Client: The site on Mini-ribonuclease 3 mixes exposed hydrophobic side chains with polar and charged ones, so a binder has to cover greasy surface without stranding groups that would rather be in water.

The target sequence is: MDLLESIGLDPLDLNTVRQTPAASLAFVGDAVFDLYIRTVLLKKRPRVGSNVLNQEKIKYVKASMQANIALTILPMLTEEEEAVLKRGRNTKSNTVPKNAKLSDYKYATGFEALLGYLMLLGRDDRVREILEHSLNICLGKEIEVKNDNE

My starting minibinder, of 71 residues, is: GEEERRLRRLEEAEADLEEVIPFLTRNLAELIDAFPTPGARRGRHYVPSRAMSIRAIRFHKRRLARVRAAL

The predicted pose of the binder on its target:
């Protein structure tokens, strides 16, 4: 699915996206991941209220989960993609909570920057692959457990 | 110089990996504890992929070993 085309926008060229600050890439990537998780959770439970969905969403969009995903998918990234993730990771922050792991915020920003980078370039197949990996890491596949014999 | 910068990059990578590996290990343990257990009786369940997390932990451990060997 062409995310940008679906909303009537053209991709940015590579030179523009490479010059885009990593925090601005993460600004877009945050929305991409949030939309994905919201949609997945609604499809699982289409009749529950939005306050329930919001509470469940927090588990998946929080920095520690995004960092877990980023570090888990790192072996599957191209050199270009890893460089973008590192740019996001290396974005300075003065607001890390006292008991938060340094990795939580740095790698979460890296993950969002990577998603923004790919989305803005119109690399929709790759965005989909990364989102599917994210789902497999944090939610997995639906299975039906049968009561008897197996 | 150039050698000093190389060693600094390796030391930074080592410190980062020494944080990353325990972080992923804890997250895998928490993931296992949080989803419905294998003993769940009847119904639909979502089962996260442990294999991706295990492979990622091995990848970072191999990276750490290579960094330490280069130091």

Consultant: The structures and binding effects here all come from computation, so none is an experimental observation. The binder meets the target with two helices and their connecting loop. Each candidate makes substitutions in the parent sequence, meaning the best binder so far.

Client: What does E19->M/F35->N do?

Consultant: The modelled interaction gets stronger, and this becomes the parent sequence. In the first helix, binder E19 hydrogen-bonds to target S103, whereas methionine only grazes it. Loop position 35 has no lasting contact either way, and binder R42 leaves target N147. These contacts don't explain the gain.

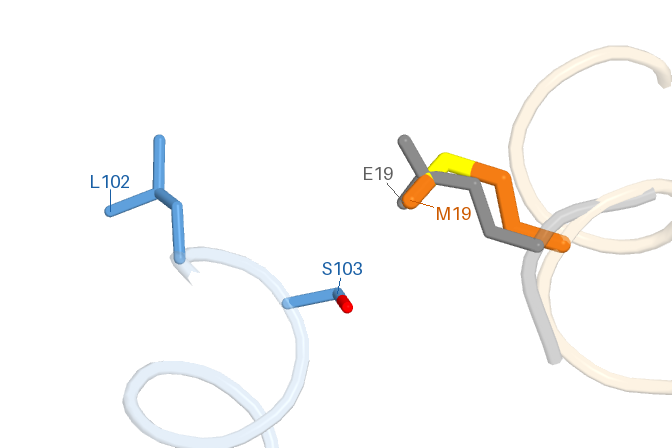
E19->M beside target L102 and S103, with the old side chain gray, the new one orange and target residues blue. Throughout, dashed lines are the polar contacts of just the one model drawn; the discussion ignores those that don't recur across predictions.

Client: And adding R9->E/A29->R/P48->A?

Consultant: The predicted effect is strongly positive, so all three join the parent sequence. Binder positions 9 and 29 make no stable contact, but in the second helix A48 rests against target N136, which proline only brushed. The binder shifts, bringing its M19, L31 and A34 against target S103, G140 and K141, respectively. Removing proline may let the helix form and seat better, though that substitution isn't isolated.

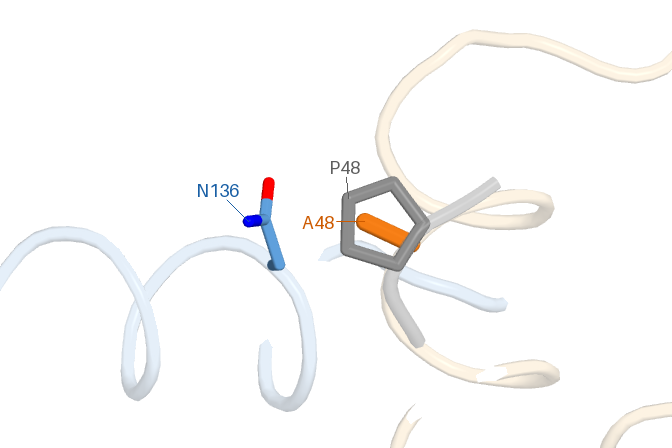
P48->A beside target N136.

Client: How about D16->E/E30->Q/A48->G?

Consultant: It scores far below the parent sequence. Binder E16 keeps aspartate's salt bridge to target R89 and hydrogen bond to Y107. Neutral Q30, however, loses the salt bridge to target K141, and G48 gives up the packing against N136. As the binder moves, its L31 and A34 also leave K141. The lost charge and glycine's flexibility are both plausible causes.

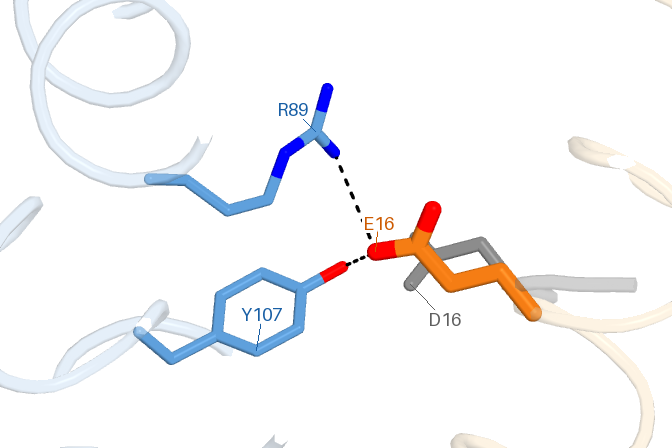
D16->E with target R89 and Y107.

Client: What happens with L24->Y/A48->S?

Consultant: The modelled interaction gets much weaker. Binder Y24 retains leucine's contact with target L71 and adds hydrogen bonds to T72 and the N68 backbone, while S48 still meets target N136. But binder M19, V20 and F23 lose their contacts with target S103, Y107 and A67. The bulky ring may gain its hydrogen bonds at the expense of the first helix's fit.

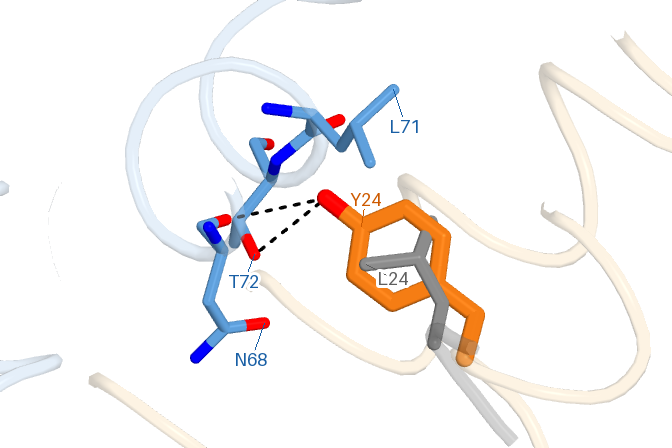
L24->Y with target N68, L71 and T72.

Client: Where does M19->Q/L31->W/A56->D land?

Consultant: Far below the parent sequence, with no reliable bound arrangement predicted. In the parent, binder M19 meets target S103, L31 lies against target G140 and K141, and A56 tucks against target T72 and P75. Burying aspartate in that small space could be costly, as could accommodating tryptophan, but the new contacts are unknown.

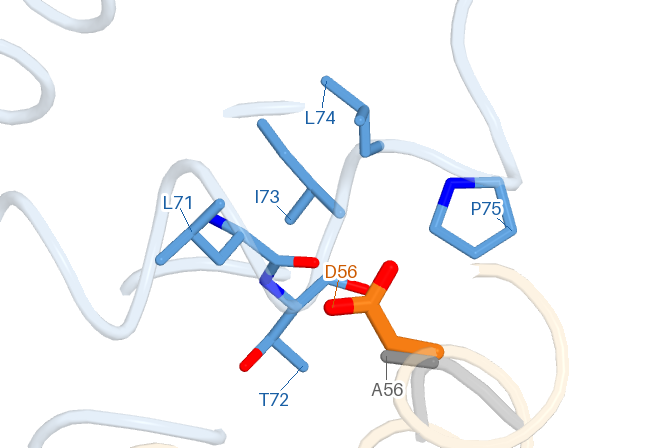
A56->D laid onto the parent's pose, near target L71, T72 and P75.

Client: What about R26->Y/S53->R/R63->Q?

Consultant: That is expected to hurt. Y26 removes a positive charge near target K101, and R53 gains a hydrogen bond to the target's I137 backbone. Q63 also relieves a repulsion, with target K86, but sacrifices the salt bridge to E82, and binder R55 comes off target P75. Those losses may outweigh the gains.

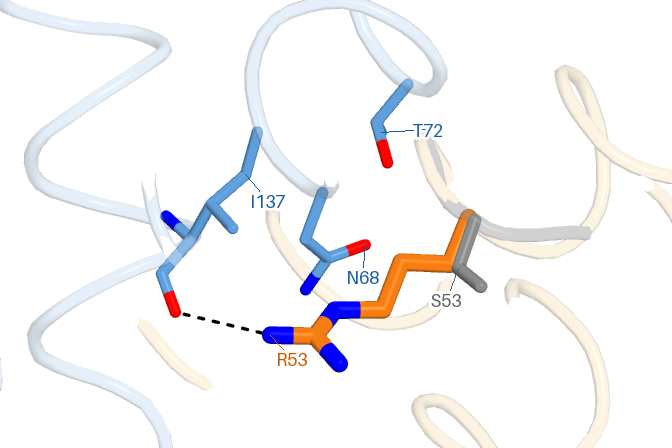
S53->R with target N68, T72 and I137.

Client: And M52->K/R55->A/R63->A?

Consultant: Here the predicted effect is strongly negative. All three lie in the second helix. Binder M52 fits among target M76, H133 and I137; lysine loses I137 and brings charge to a largely nonpolar patch. A55 hardly reaches target P75, and A63 cannot pair with target E82. A new hydrogen bond from binder N27 to target K141 apparently doesn't compensate.

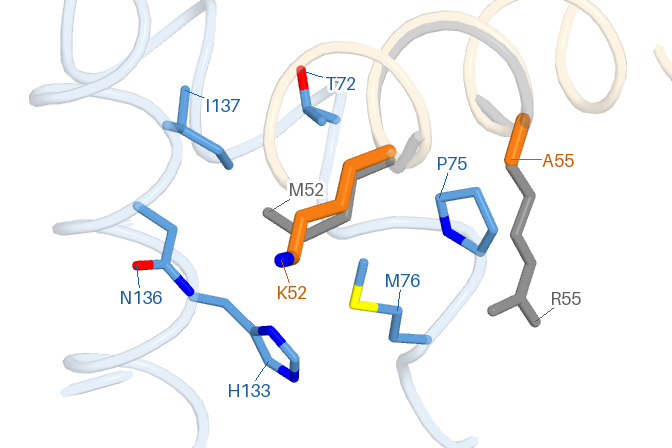
M52->K/R55->A near target P75, M76, H133 and I137.

Client: How does R41->M/R44->K compare?

Consultant: It scores about level with the parent sequence, which stays. Binder R41, in the loop, lies against target K146, while methionine only skims E144. Binder R44 has glancing contacts with the target's tail, and lysine has none that persist. These peripheral contacts seem to contribute little.

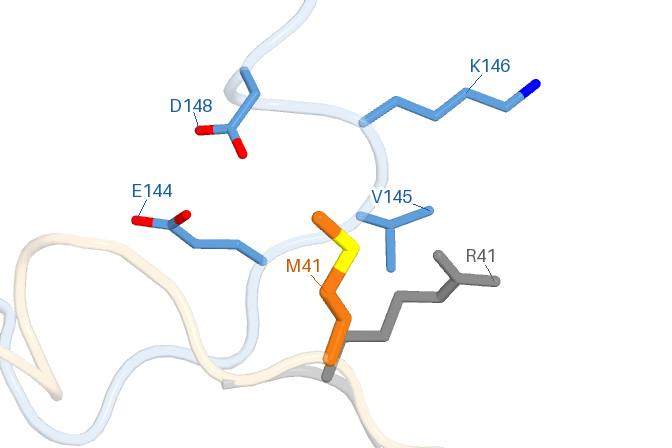
R41->M near target E144, V145 and K146.

Client: What comes of E9->R/M19->E/N35->F?

Consultant: The modelled interaction gets weaker. Binder position 9 still lacks a partner, and position 35 only brushes the target with either residue. E19 gives up methionine's packing against target S103, while binder V20 leaves target Y107 and binder L31 and A34 leave target K141. Undoing these earlier substitutions appears to loosen the first helix.

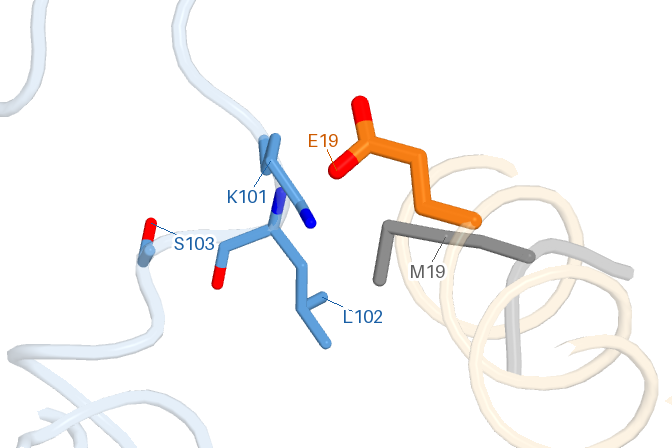
M19->E with target K101, L102 and S103.

Client: Suppose the candidate is F23->M/R26->S/F59->V.

Consultant: It is expected to hurt a great deal. Binder F23 spans target A67, N68 and L71, but methionine reaches only L71. Likewise, binder F59 covers target L74 and P75, and valine keeps only P75. S26 removes the repulsion with target K101, yet the broad nonpolar coverage of the two rings probably matters more.

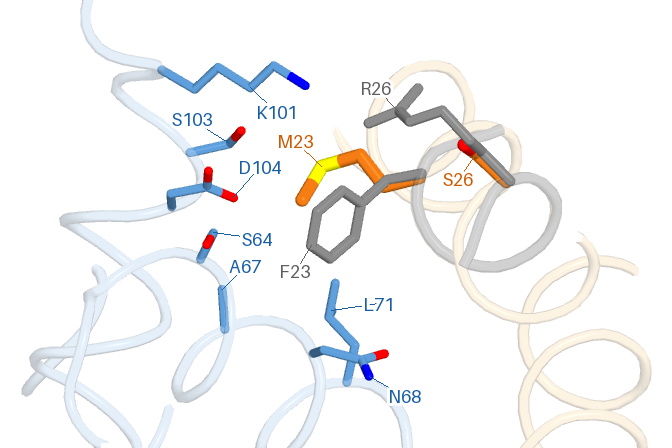
F23->M/R26->S near target A67, N68, L71 and K101.

Client: What is the prediction for V20->Y/N27->M?

Consultant: This scores below the parent sequence. Y20 keeps valine's contacts with target L71 and Y107 and adds hydrogen bonds to R89 and Y107. Meanwhile, binder D16 loses its hold on Y107, suggesting that tyrosine competes for an existing partner. M27 still touches target N68 but lacks the amide that hydrogen-bonded to it.

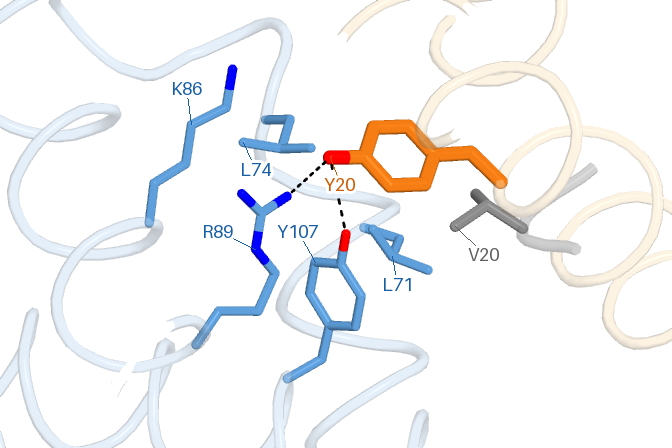
V20->Y with target L71, R89 and Y107.

Client: And for D16->E/M19->E/N35->F?

Consultant: The predicted effect is negative. Binder E16 preserves the links to target R89 and Y107, and F35 gains packing against target G140, K141 and E144. However, E19 loses target S103, and binder L31 slips off K141. Both candidates restoring E19 and F35 fall behind, which supports M19 and N35 as a pair without separating them.

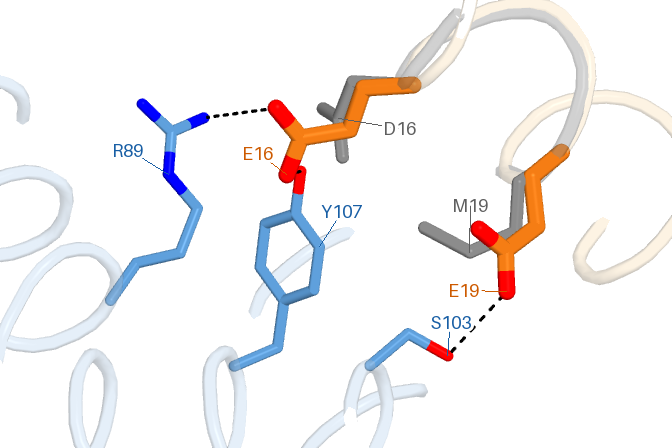
D16->E/M19->E with target R89, S103 and Y107.

Client: How does R44->H/M52->T/F59->W fare?

Consultant: Its modelled interaction is much weaker. H44 loses only faint contacts, and W59 still covers target L74 and P75. The short T52 keeps target I137 but misses M76 and H133. The binder also shifts, breaking the salt bridge between its D16 and target R89, which pairs with binder E12 instead. Lost reach at 52 or extra bulk at 59 could be responsible.

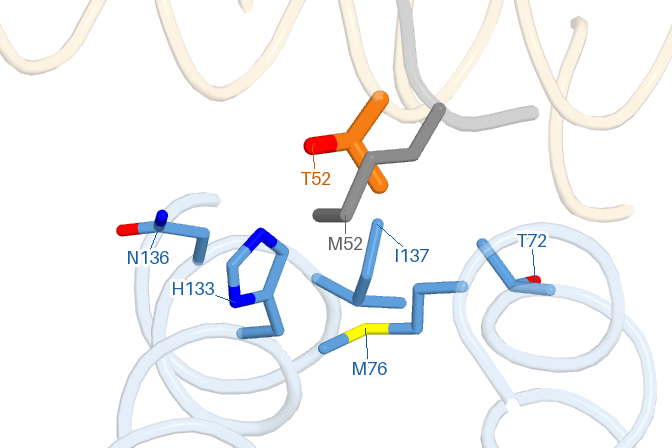
M52->T near target M76, H133 and I137.

Client: What about D16->G/F23->D/A48->F?

Consultant: That scores far below the parent sequence. Glycine abandons target R89 and Y107. D23 exchanges the ring's packing for a salt bridge to target K101, while also approaching the like-charged target D104. F48 adds contact with target H133, but binder M52 loses it. Stripping both polar and hydrophobic anchors from the first helix is a likely explanation.

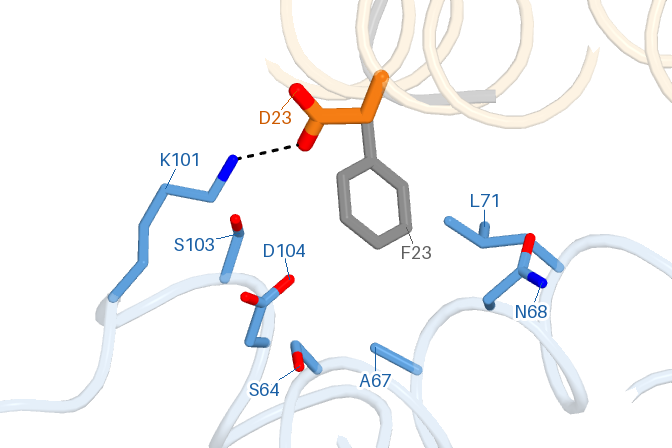
F23->D near target A67, L71, K101 and D104.

Client: And F23->Q/L24->G/G43->H?

Consultant: The combination is expected to hurt. Q23 hydrogen-bonds to target K101 instead of covering A67, N68 and L71, and G24 loses L71 too. In the binder's loop, H43 just grazes target E144, as glycine did. An exposed hydrogen bond seems poor payment for uncovering the target's leucine.

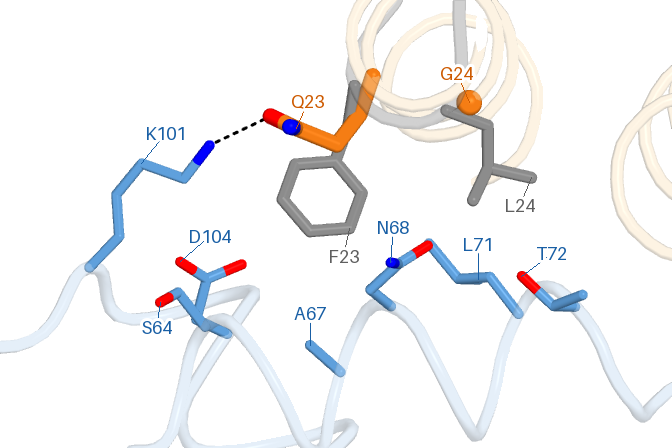
F23->Q/L24->G with target A67, N68, L71 and K101.

Client: What does A56->I/F59->I give?

Consultant: A strongly negative predicted effect, and no dependable placement of the binder. In the parent sequence, A56 and F59 share target P75, with alanine also against T72 and phenylalanine against L74. Branched isoleucine may crowd the first position and fail to replace the flat ring at the second, so hydrophobicity alone seems insufficient.

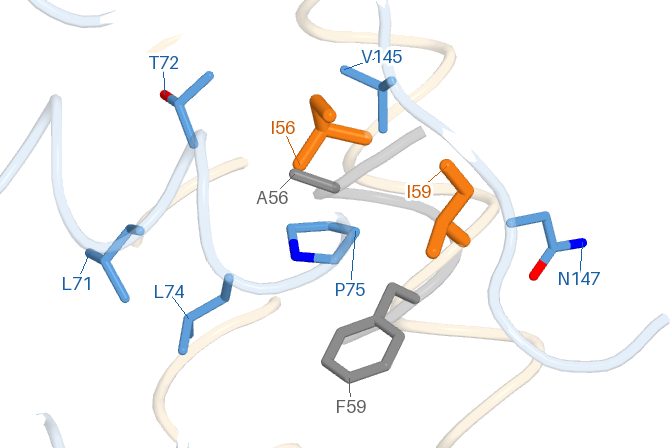
A56->I/F59->I laid onto the parent's pose, near target T72, L74 and P75.

Client: How about D16->K/F23->Y/F59->R?

Consultant: It scores far below the parent sequence, with a complex too uncertain to read contacts from. Judging from the parent, K16 would face the positive target R89, Y23 would add a hydroxyl near target A67 and L71, and R59 would put charge over target L74 and P75. Any of these could contribute.

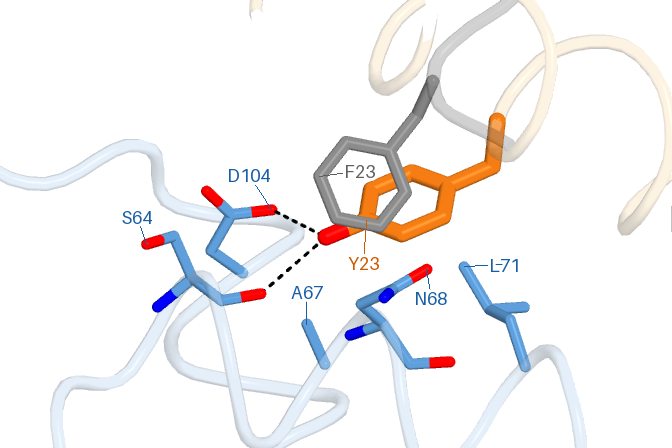
F23->Y laid onto the parent's pose, near target A67, N68 and L71.

Client: Which design comes out best overall?

Consultant: The second candidate, carrying R9->E/E19->M/A29->R/F35->N/P48->A relative to the start. Its modelled interaction is far stronger than the starting binder's, and its interface is predicted with confidence.

Its sequence is: GEEERRLRELEEAEADLEMVIPFLTRNLRELIDANPTPGARRGRHYVASRAMSIRAIRFHKRRLARVRAAL

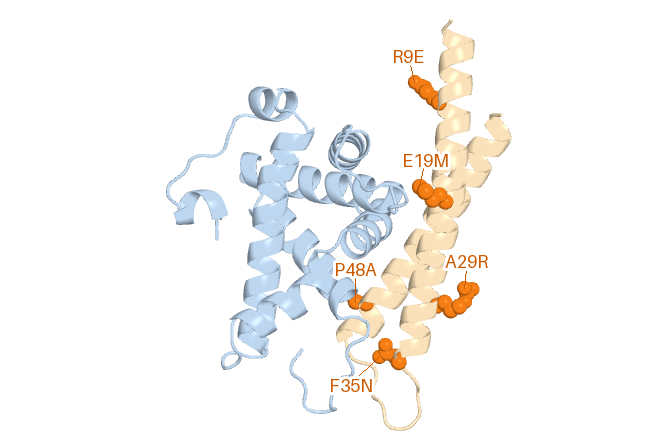
The final complex, with the target pale blue, the binder pale orange and side chains that differ from the start as orange spheres.

Client: So what does this target want from a binder?

Consultant: The predictions favor closely fitted nonpolar coverage of target L71, L74, P75 and M76, although grouped substitutions make each position's role an inference. On the binder, that means phenylalanine at 23 and 59, aliphatic residues at 20 and 24, a long uncharged side chain at 52, and small alanines at 48 and 56. M19 and N35 are favored together.

Around that core, they favor an acid at binder 16 for target R89 and Y107, an amide at 27 for target N68, an acid at 30 for target K141, and arginine at 63 for target E82. Binder positions 41 and 44 look more tolerant. The things to avoid are charge on the hydrophobic patch, glycine at helical contact positions, and bulky replacements whose new hydrogen bonds disturb their neighbors' packing.